# Shaping a nanobody against a DUF1508 protein

Our target was a DUF1508 domain-containing protein, possibly just one domain of it. The modelled site spanned a loop, the helix following it and nearby strands.

Target sequence: MASFVITKRFSGDYKFELTSRKGKTIFTSKAYELRMDCESDVEYVRSAFQTCSFVKFKTTGGKFFFRLVIGDVVMATSRKYTTELMVQKGIDEIVKYGSEAEILDFSNNDFKFED

Starting nanobody: QVQLVESGGALVQPGGSLRLSCAASGFTSSTYRESWYRQAPGKEREWVAAIYSPDGYTSYEDSVKGRFTISRDDARNTVYLQMNSLKPEDTAVYYCARADYSSGWPKTYWGQGTQVTVSS

A model of the two together, with the target as the first chain:
């Protein structure tokens, strides 16, 4: 089962990723200044898998990826896949199982709300 | 220029109720998140509740679930926090915050805070 993982980058900002059971990244968010904004958006994204848009793209190098869009906002970008079928299979699994994903916060043990 | 203005903070007895308001002006994005945070004396600021627009998704910190309700009035561009069954531990300055997603990074704006005091 996939998991949402919250991490803090060396630069001090936060991100979330959805990862497979083997730890492979499925999609990655943009940066967040505040940990709680990142966590709030994880809960929001998890709640929205049935209603969001997964917009598929093809790179110039022949690979495929998707962006997760809610309203007019890109919330996350997927890893690259070798075929469109693999992208679609990945999307289908997120839609079917993603709302059950656990949230794992590896950003630290002691960080709290900041201004 | 964007602005958030909180109101409604007061002194109340345990078990009482209050409704906080946060009026927003100057914002232009159509997809955004509004939140309430609170900060008790000597403690770090903590998240309390959030509401997402336009779809209305809400979430709450565990200790306030069932007692607090976040809502919004789109016509007045105002978000509310209905606080019921208030306890002394709810005493804090309550801050309204709004995160806009214009330019692809959420930027969070803060109000000035409103004091809620629950006397035992």

Every structure and outcome here was computed, and none was measured at the bench. Residues are numbered sequentially along each chain, not by an antibody scheme. Each candidate was compared with the best design so far, the parent sequence.

## 1. S59E + G104N

We begin with the binder's Ser59 in CDR2 and Gly104 in CDR3, whose contacts were unknown because the starting nanobody could not be placed reliably. This candidate came out behind in the prediction. Its placement was also uncertain, leaving the loss unexplained.

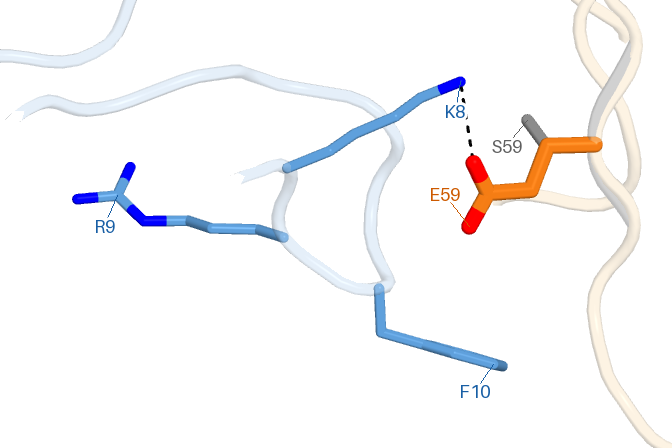
S59E near target Lys8, Arg9 and Phe10 (blue), with the old binder overlaid on the new pose, the old side chain gray and the new one orange. The close-ups each come from a single predicted structure, whose polar contacts are dashed; the description keeps to bonds found in a majority of the models.

## 2. Y52F + T108H

Next, binder Tyr52 in CDR2 lost its hydroxyl and Thr108 in CDR3 became a bulkier histidine. Neither had known partners. Predicted affinity decreased, with no dependable structure to tell us why.

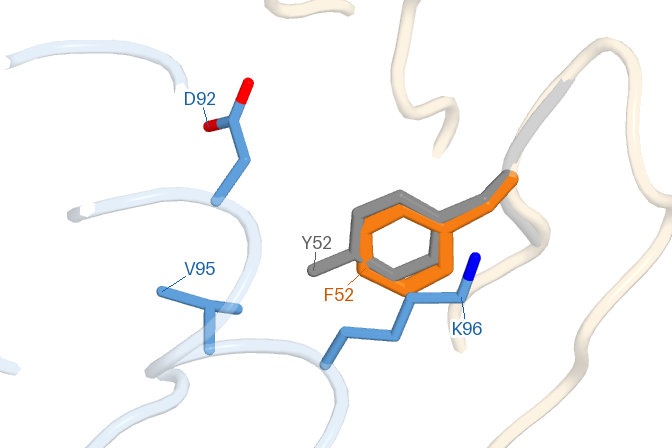
Y52F near target Asp92, Val95 and Lys96, with the old binder overlaid on the new pose.

## 3. Y57F + W105K

Still without known contacts, binder Tyr57 in CDR2 became phenylalanine and Trp105 in CDR3 became lysine. The pair was predicted to be harmless but brought no gain. The binding mode remained unresolved, and the parent sequence stayed.

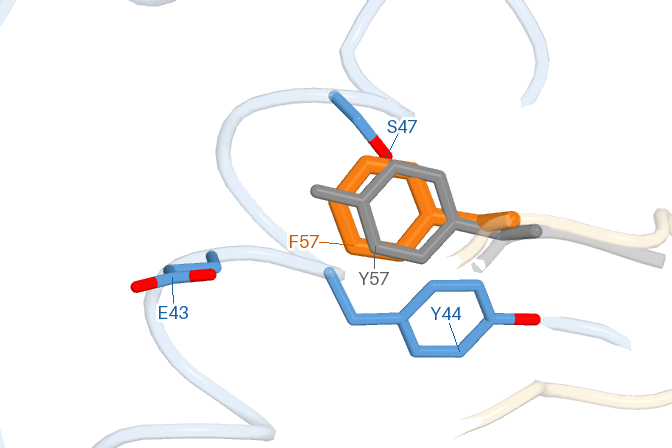
Y57F with target Glu43, Tyr44 and Ser47.

## 4. S103E + P106Q

These substitutions replaced Ser103 and Pro106 in the binder's still unplaced CDR3. The candidate came out ahead in the prediction and became the parent sequence.

Now we had an interface to examine. Binder Gln106 rested against target Tyr32, while Glu103 found no lasting partner. Removing proline frees a backbone NH and relaxes the chain, which may have helped CDR3 fit, though neither substitution was tested alone.

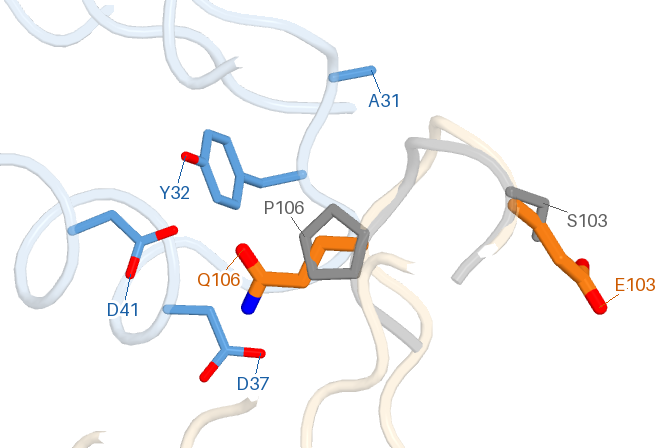
S103E + P106Q with target Ala31, Tyr32, Asp37 and Asp41.

## 5. Y101I + G104Y

In CDR3, Tyr101 hydrogen-bonded to target Asp41 and lay against target Val73 and Met75, while Gly104 only grazed target Lys30. Replacing both was predicted to stabilize the complex, and the pair was carried forward.

Binder Ile101 kept the Val73 contact and gained a backbone hydrogen bond to target Lys30. Binder Tyr104 leaned on target Lys30 and Ala31, pairing backbones with the latter. Closer engagement of this loop apparently outweighed the loss of hydrogen bonds from binder Ser30 and Thr31 to target Asp72.

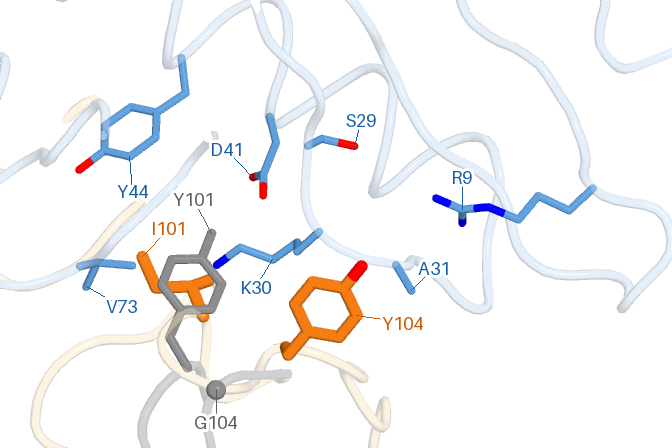
Y101I + G104Y with target Lys30, Ala31, Asp41 and Val73.

## 6. Y104H + K107H

Histidines replaced the binder's Tyr104, seated on target Lys30 and Ala31, and Lys107, which brushed target Glu33. Predicted affinity decreased sharply. The nanobody adopted a different pose, in which neither histidine held a steady contact. Perhaps the pair had loosened CDR3's hold on the target loop.

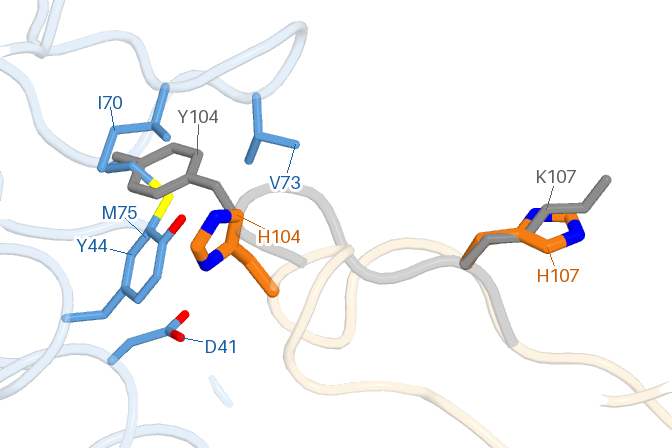
Y104H + K107H near target Asp41, Tyr44 and Val73, with the old binder overlaid on the new pose.

## 7. Y57G + Y104V

Here the binder gave up two aromatic rings: Tyr57, against target Tyr44 and Ser47, and Tyr104, against target Lys30 and Ala31. The candidate came out far behind in the prediction and had no reliable placement. Stripping packing surface from both the helix and the loop was a plausible cause.

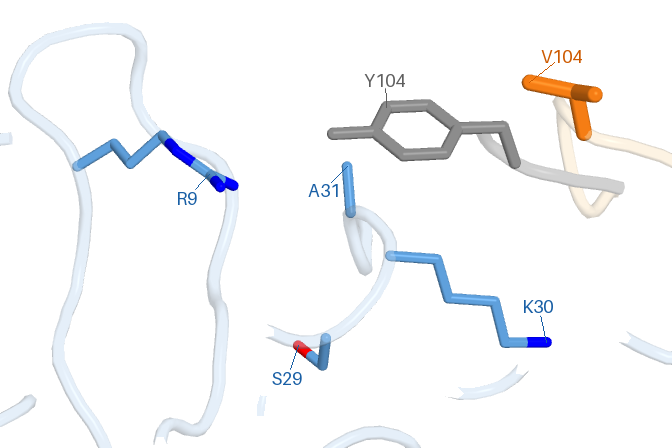
Y104V with target Arg9, Ser29, Lys30 and Ala31.

## 8. Y104W + T108M

Binder Tyr104, on the target loop, grew to tryptophan. Methionine replaced binder Thr108, which touched target Leu34 and hydrogen-bonded to target Asp37. Together they were predicted to be very harmful, and no trustworthy pose emerged. Methionine lacks threonine's hydroxyl, which may have mattered, although the larger ring could also have contributed.

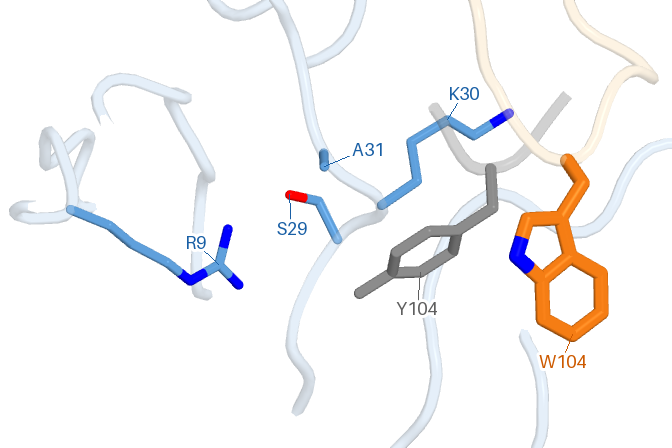
Y104W near target Lys30 and Ala31, with the variant overlaid on the earlier pose.

## 9. D55I + Y57N

In CDR2, Asp55 nestled against target Tyr44 and hydrogen-bonded to it, while Tyr57 covered target Tyr44 and Ser47. Their replacement was predicted to destabilize the complex greatly. The new contacts could not be resolved, but losing both a hydrogen-bond acceptor and an aromatic face probably left this part of the helix poorly matched.

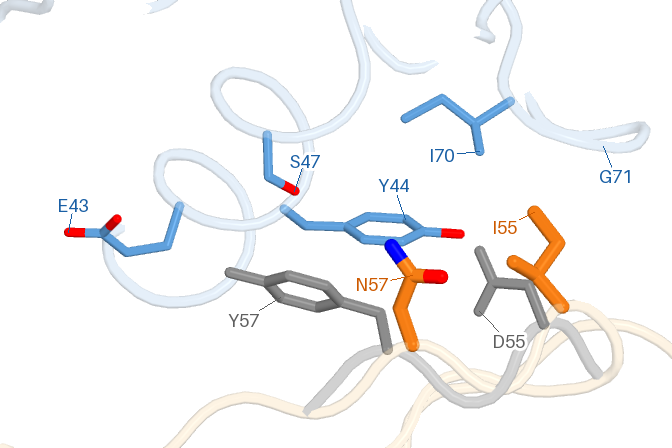
D55I + Y57N with target Glu43, Tyr44, Ser47 and Ile70.

## 10. S102T + Q106M

Back in CDR3, Ser102 lightly touched target Lys30 and Val73, and Gln106 lay against target Lys30 and Tyr32. With threonine and methionine there, predicted affinity decreased steeply, and the pose became uncertain. Branching at 102 or losing the polar amide at 106 might have been responsible.

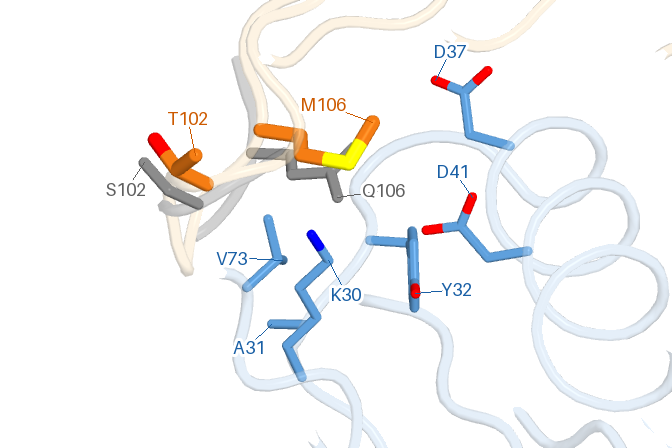
S102T + Q106M with target Lys30, Tyr32, Asp41 and Val73.

## 11. R33G + Q106R

The binder's Arg33, in CDR1, formed salt bridges with target Asp37 and Asp41. It became glycine, while binder Gln106, beside target Lys30 and Tyr32, became arginine. The prediction put this candidate far behind, without a settled pose. An arginine added elsewhere apparently could not replace one aimed at the acidic helix, and may have done harm itself.

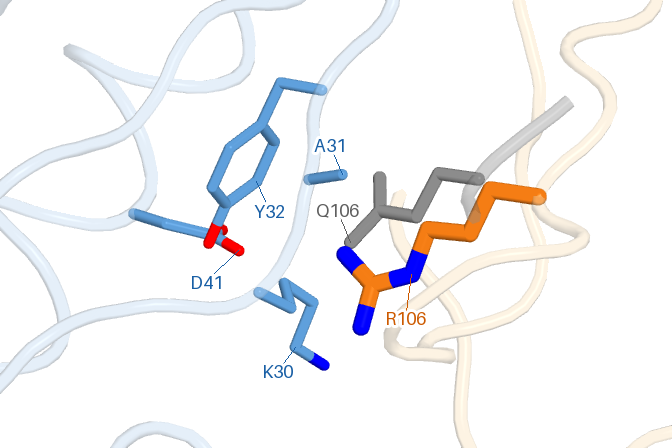
Q106R near target Lys30, Tyr32 and Asp41, with the variant overlaid on the earlier pose.

## 12. Y104D + W105F

Binder Tyr104 lay against target Lys30 and Ala31, and its neighbor Trp105 against target Asp13 and Ala31. With aspartate and phenylalanine in their places, predicted affinity increased greatly, giving a new parent sequence.

Binder Asp104 kept the backbone bond to target Ala31, so that bond needed no ring. Binder Phe105 reached target Tyr32 and Glu33 as well as Asp13 and Ala31. Binder Lys107 gained a salt bridge to target Glu33, and the backbone bond to target Lys30 passed from binder Ile101 to Ser102. The smaller side chains together may have let CDR3 settle more closely along the loop.

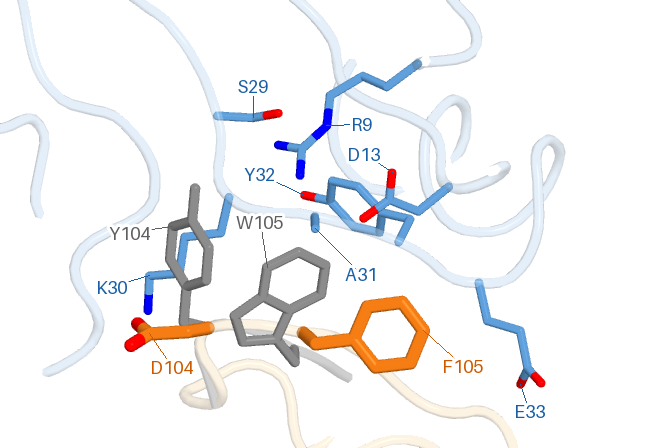
Y104D + W105F with target Asp13, Lys30, Ala31, Tyr32 and Glu33.

## 13. R33K + S102Y

Lysine replaced binder Arg33, the partner of target Asp37 and Asp41, and tyrosine replaced binder Ser102, whose backbone bonded to target Lys30. Although charge was preserved, the pair was predicted to be severely harmful, and the nanobody could not be placed confidently. Lysine may have lacked the geometry to bridge the aspartates, or tyrosine may have crowded the loop.

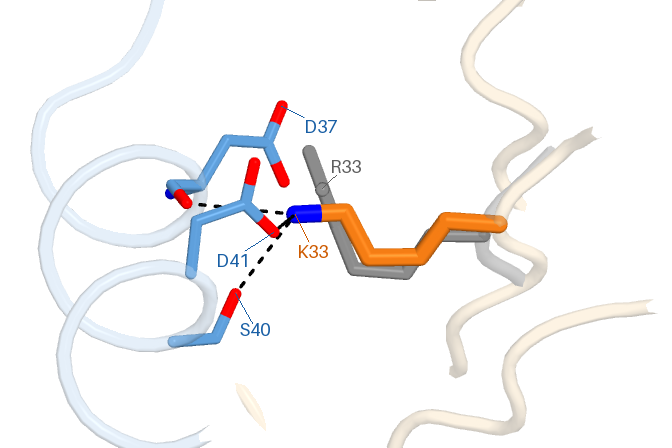
R33K with target Asp37, Ser40 and Asp41.

## 14. I101Y + Q106R

Binder Ile101 touched target Val73. Binder Gln106 now paired backbones with target Ala31 and Glu33, rested on Tyr32 and hydrogen-bonded to Asp41. Substituting both was predicted to destabilize the complex markedly.

The restored Tyr101 regained target Asp41 and Met75, and the binder's bonds to target Asp72 returned. Binder Arg106 kept the backbone pairing and bonded to the backbone of target Val74, but sat near the positively charged target Lys30. The binder also lost its Ser102 hydrogen bond and Lys107 salt bridge. Repulsion and a poorer fit along the loop probably outweighed the added contacts.

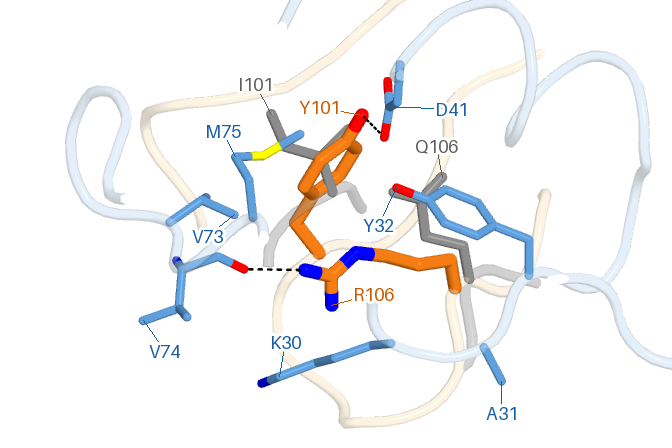
I101Y + Q106R with target Lys30, Asp41, Val73, Val74 and Met75.

## 15. Y57A + T108R

Binder Tyr57 covered target Tyr44 and Ser47, while binder Thr108 touched target Leu34 and hydrogen-bonded to Asp37 and, through its backbone, Glu33. This candidate finished far behind in the prediction, with no credible pose. Arginine may have been too long despite the nearby acids, and alanine could hardly supply a ring's packing.

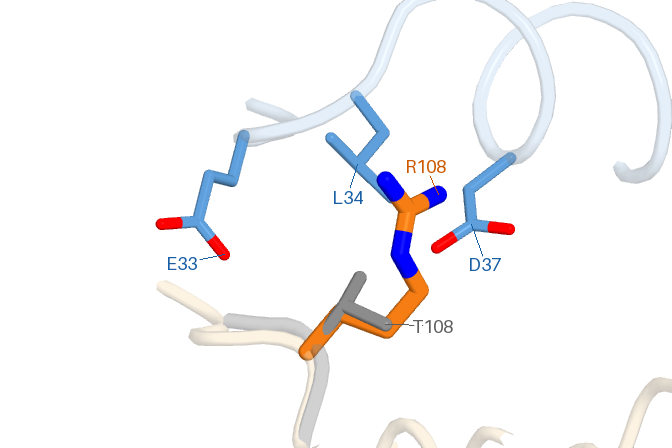
T108R near target Glu33, Leu34 and Asp37, with the variant overlaid on the earlier pose.

## 16. Y52I + Q106I

Isoleucines replaced binder Tyr52, which hydrogen-bonded to target Ser40 and Asp41 and touched Tyr44, and binder Gln106, which linked the target's loop and Asp41. A large decrease in predicted affinity followed.

Binder Ile52 still touched target Tyr44, and Ile106 kept its loop contacts, but their hydrogen bonds to the helix vanished. Binder Ile101 also left target Val73, and Ser102 lost its bond to target Lys30. Packing alone seemed insufficient on this polar surface.

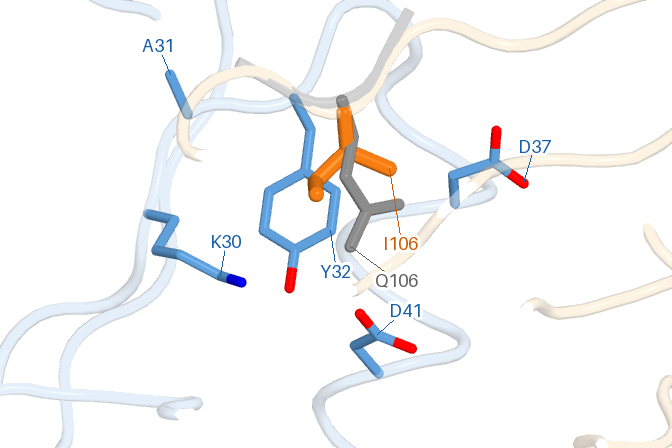
Q106I with target Ala31, Tyr32, Asp37 and Asp41.

## What this target wants from a binder

The best design was candidate 12, far ahead of the start in the prediction, carrying Y101I + S103E + G104D + W105F + P106Q.

Final sequence: QVQLVESGGALVQPGGSLRLSCAASGFTSSTYRESWYRQAPGKEREWVAAIYSPDGYTSYEDSVKGRFTISRDDARNTVYLQMNSLKPEDTAVYYCARADISEDFQKTYWGQGTQVTVSS

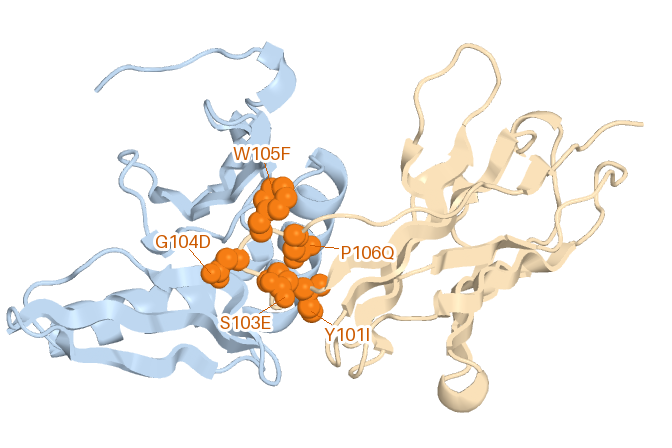
The final complex, with the target pale blue, the binder pale orange and side chains that differ from the start as orange spheres.

Because substitutions came in pairs, preferences at single positions remain inferences. Against the target's acidic helix, the predictions favored arginine at binder position 33 and hydrogen-bonding side chains at 52, 106 and 108: tyrosine, glutamine and threonine. Around target Tyr44, they favored an acceptor at binder position 55 and an aromatic ring at 57. The binder's framework residues Tyr37, Trp47 and Trp110 covered target Met36 and Leu34, but were never varied.

Along the target loop, the predictions favored backbone pairing by CDR3, supported by the binder's hydrophobic Ile101, small Ser102, compact Asp104, aromatic Phe105 and positive Lys107. They disfavored candidates that removed the helix's polar partners, stripped the ring from binder position 57, enlarged 102 or 108, or placed a positive charge at 106, beside target Lys30.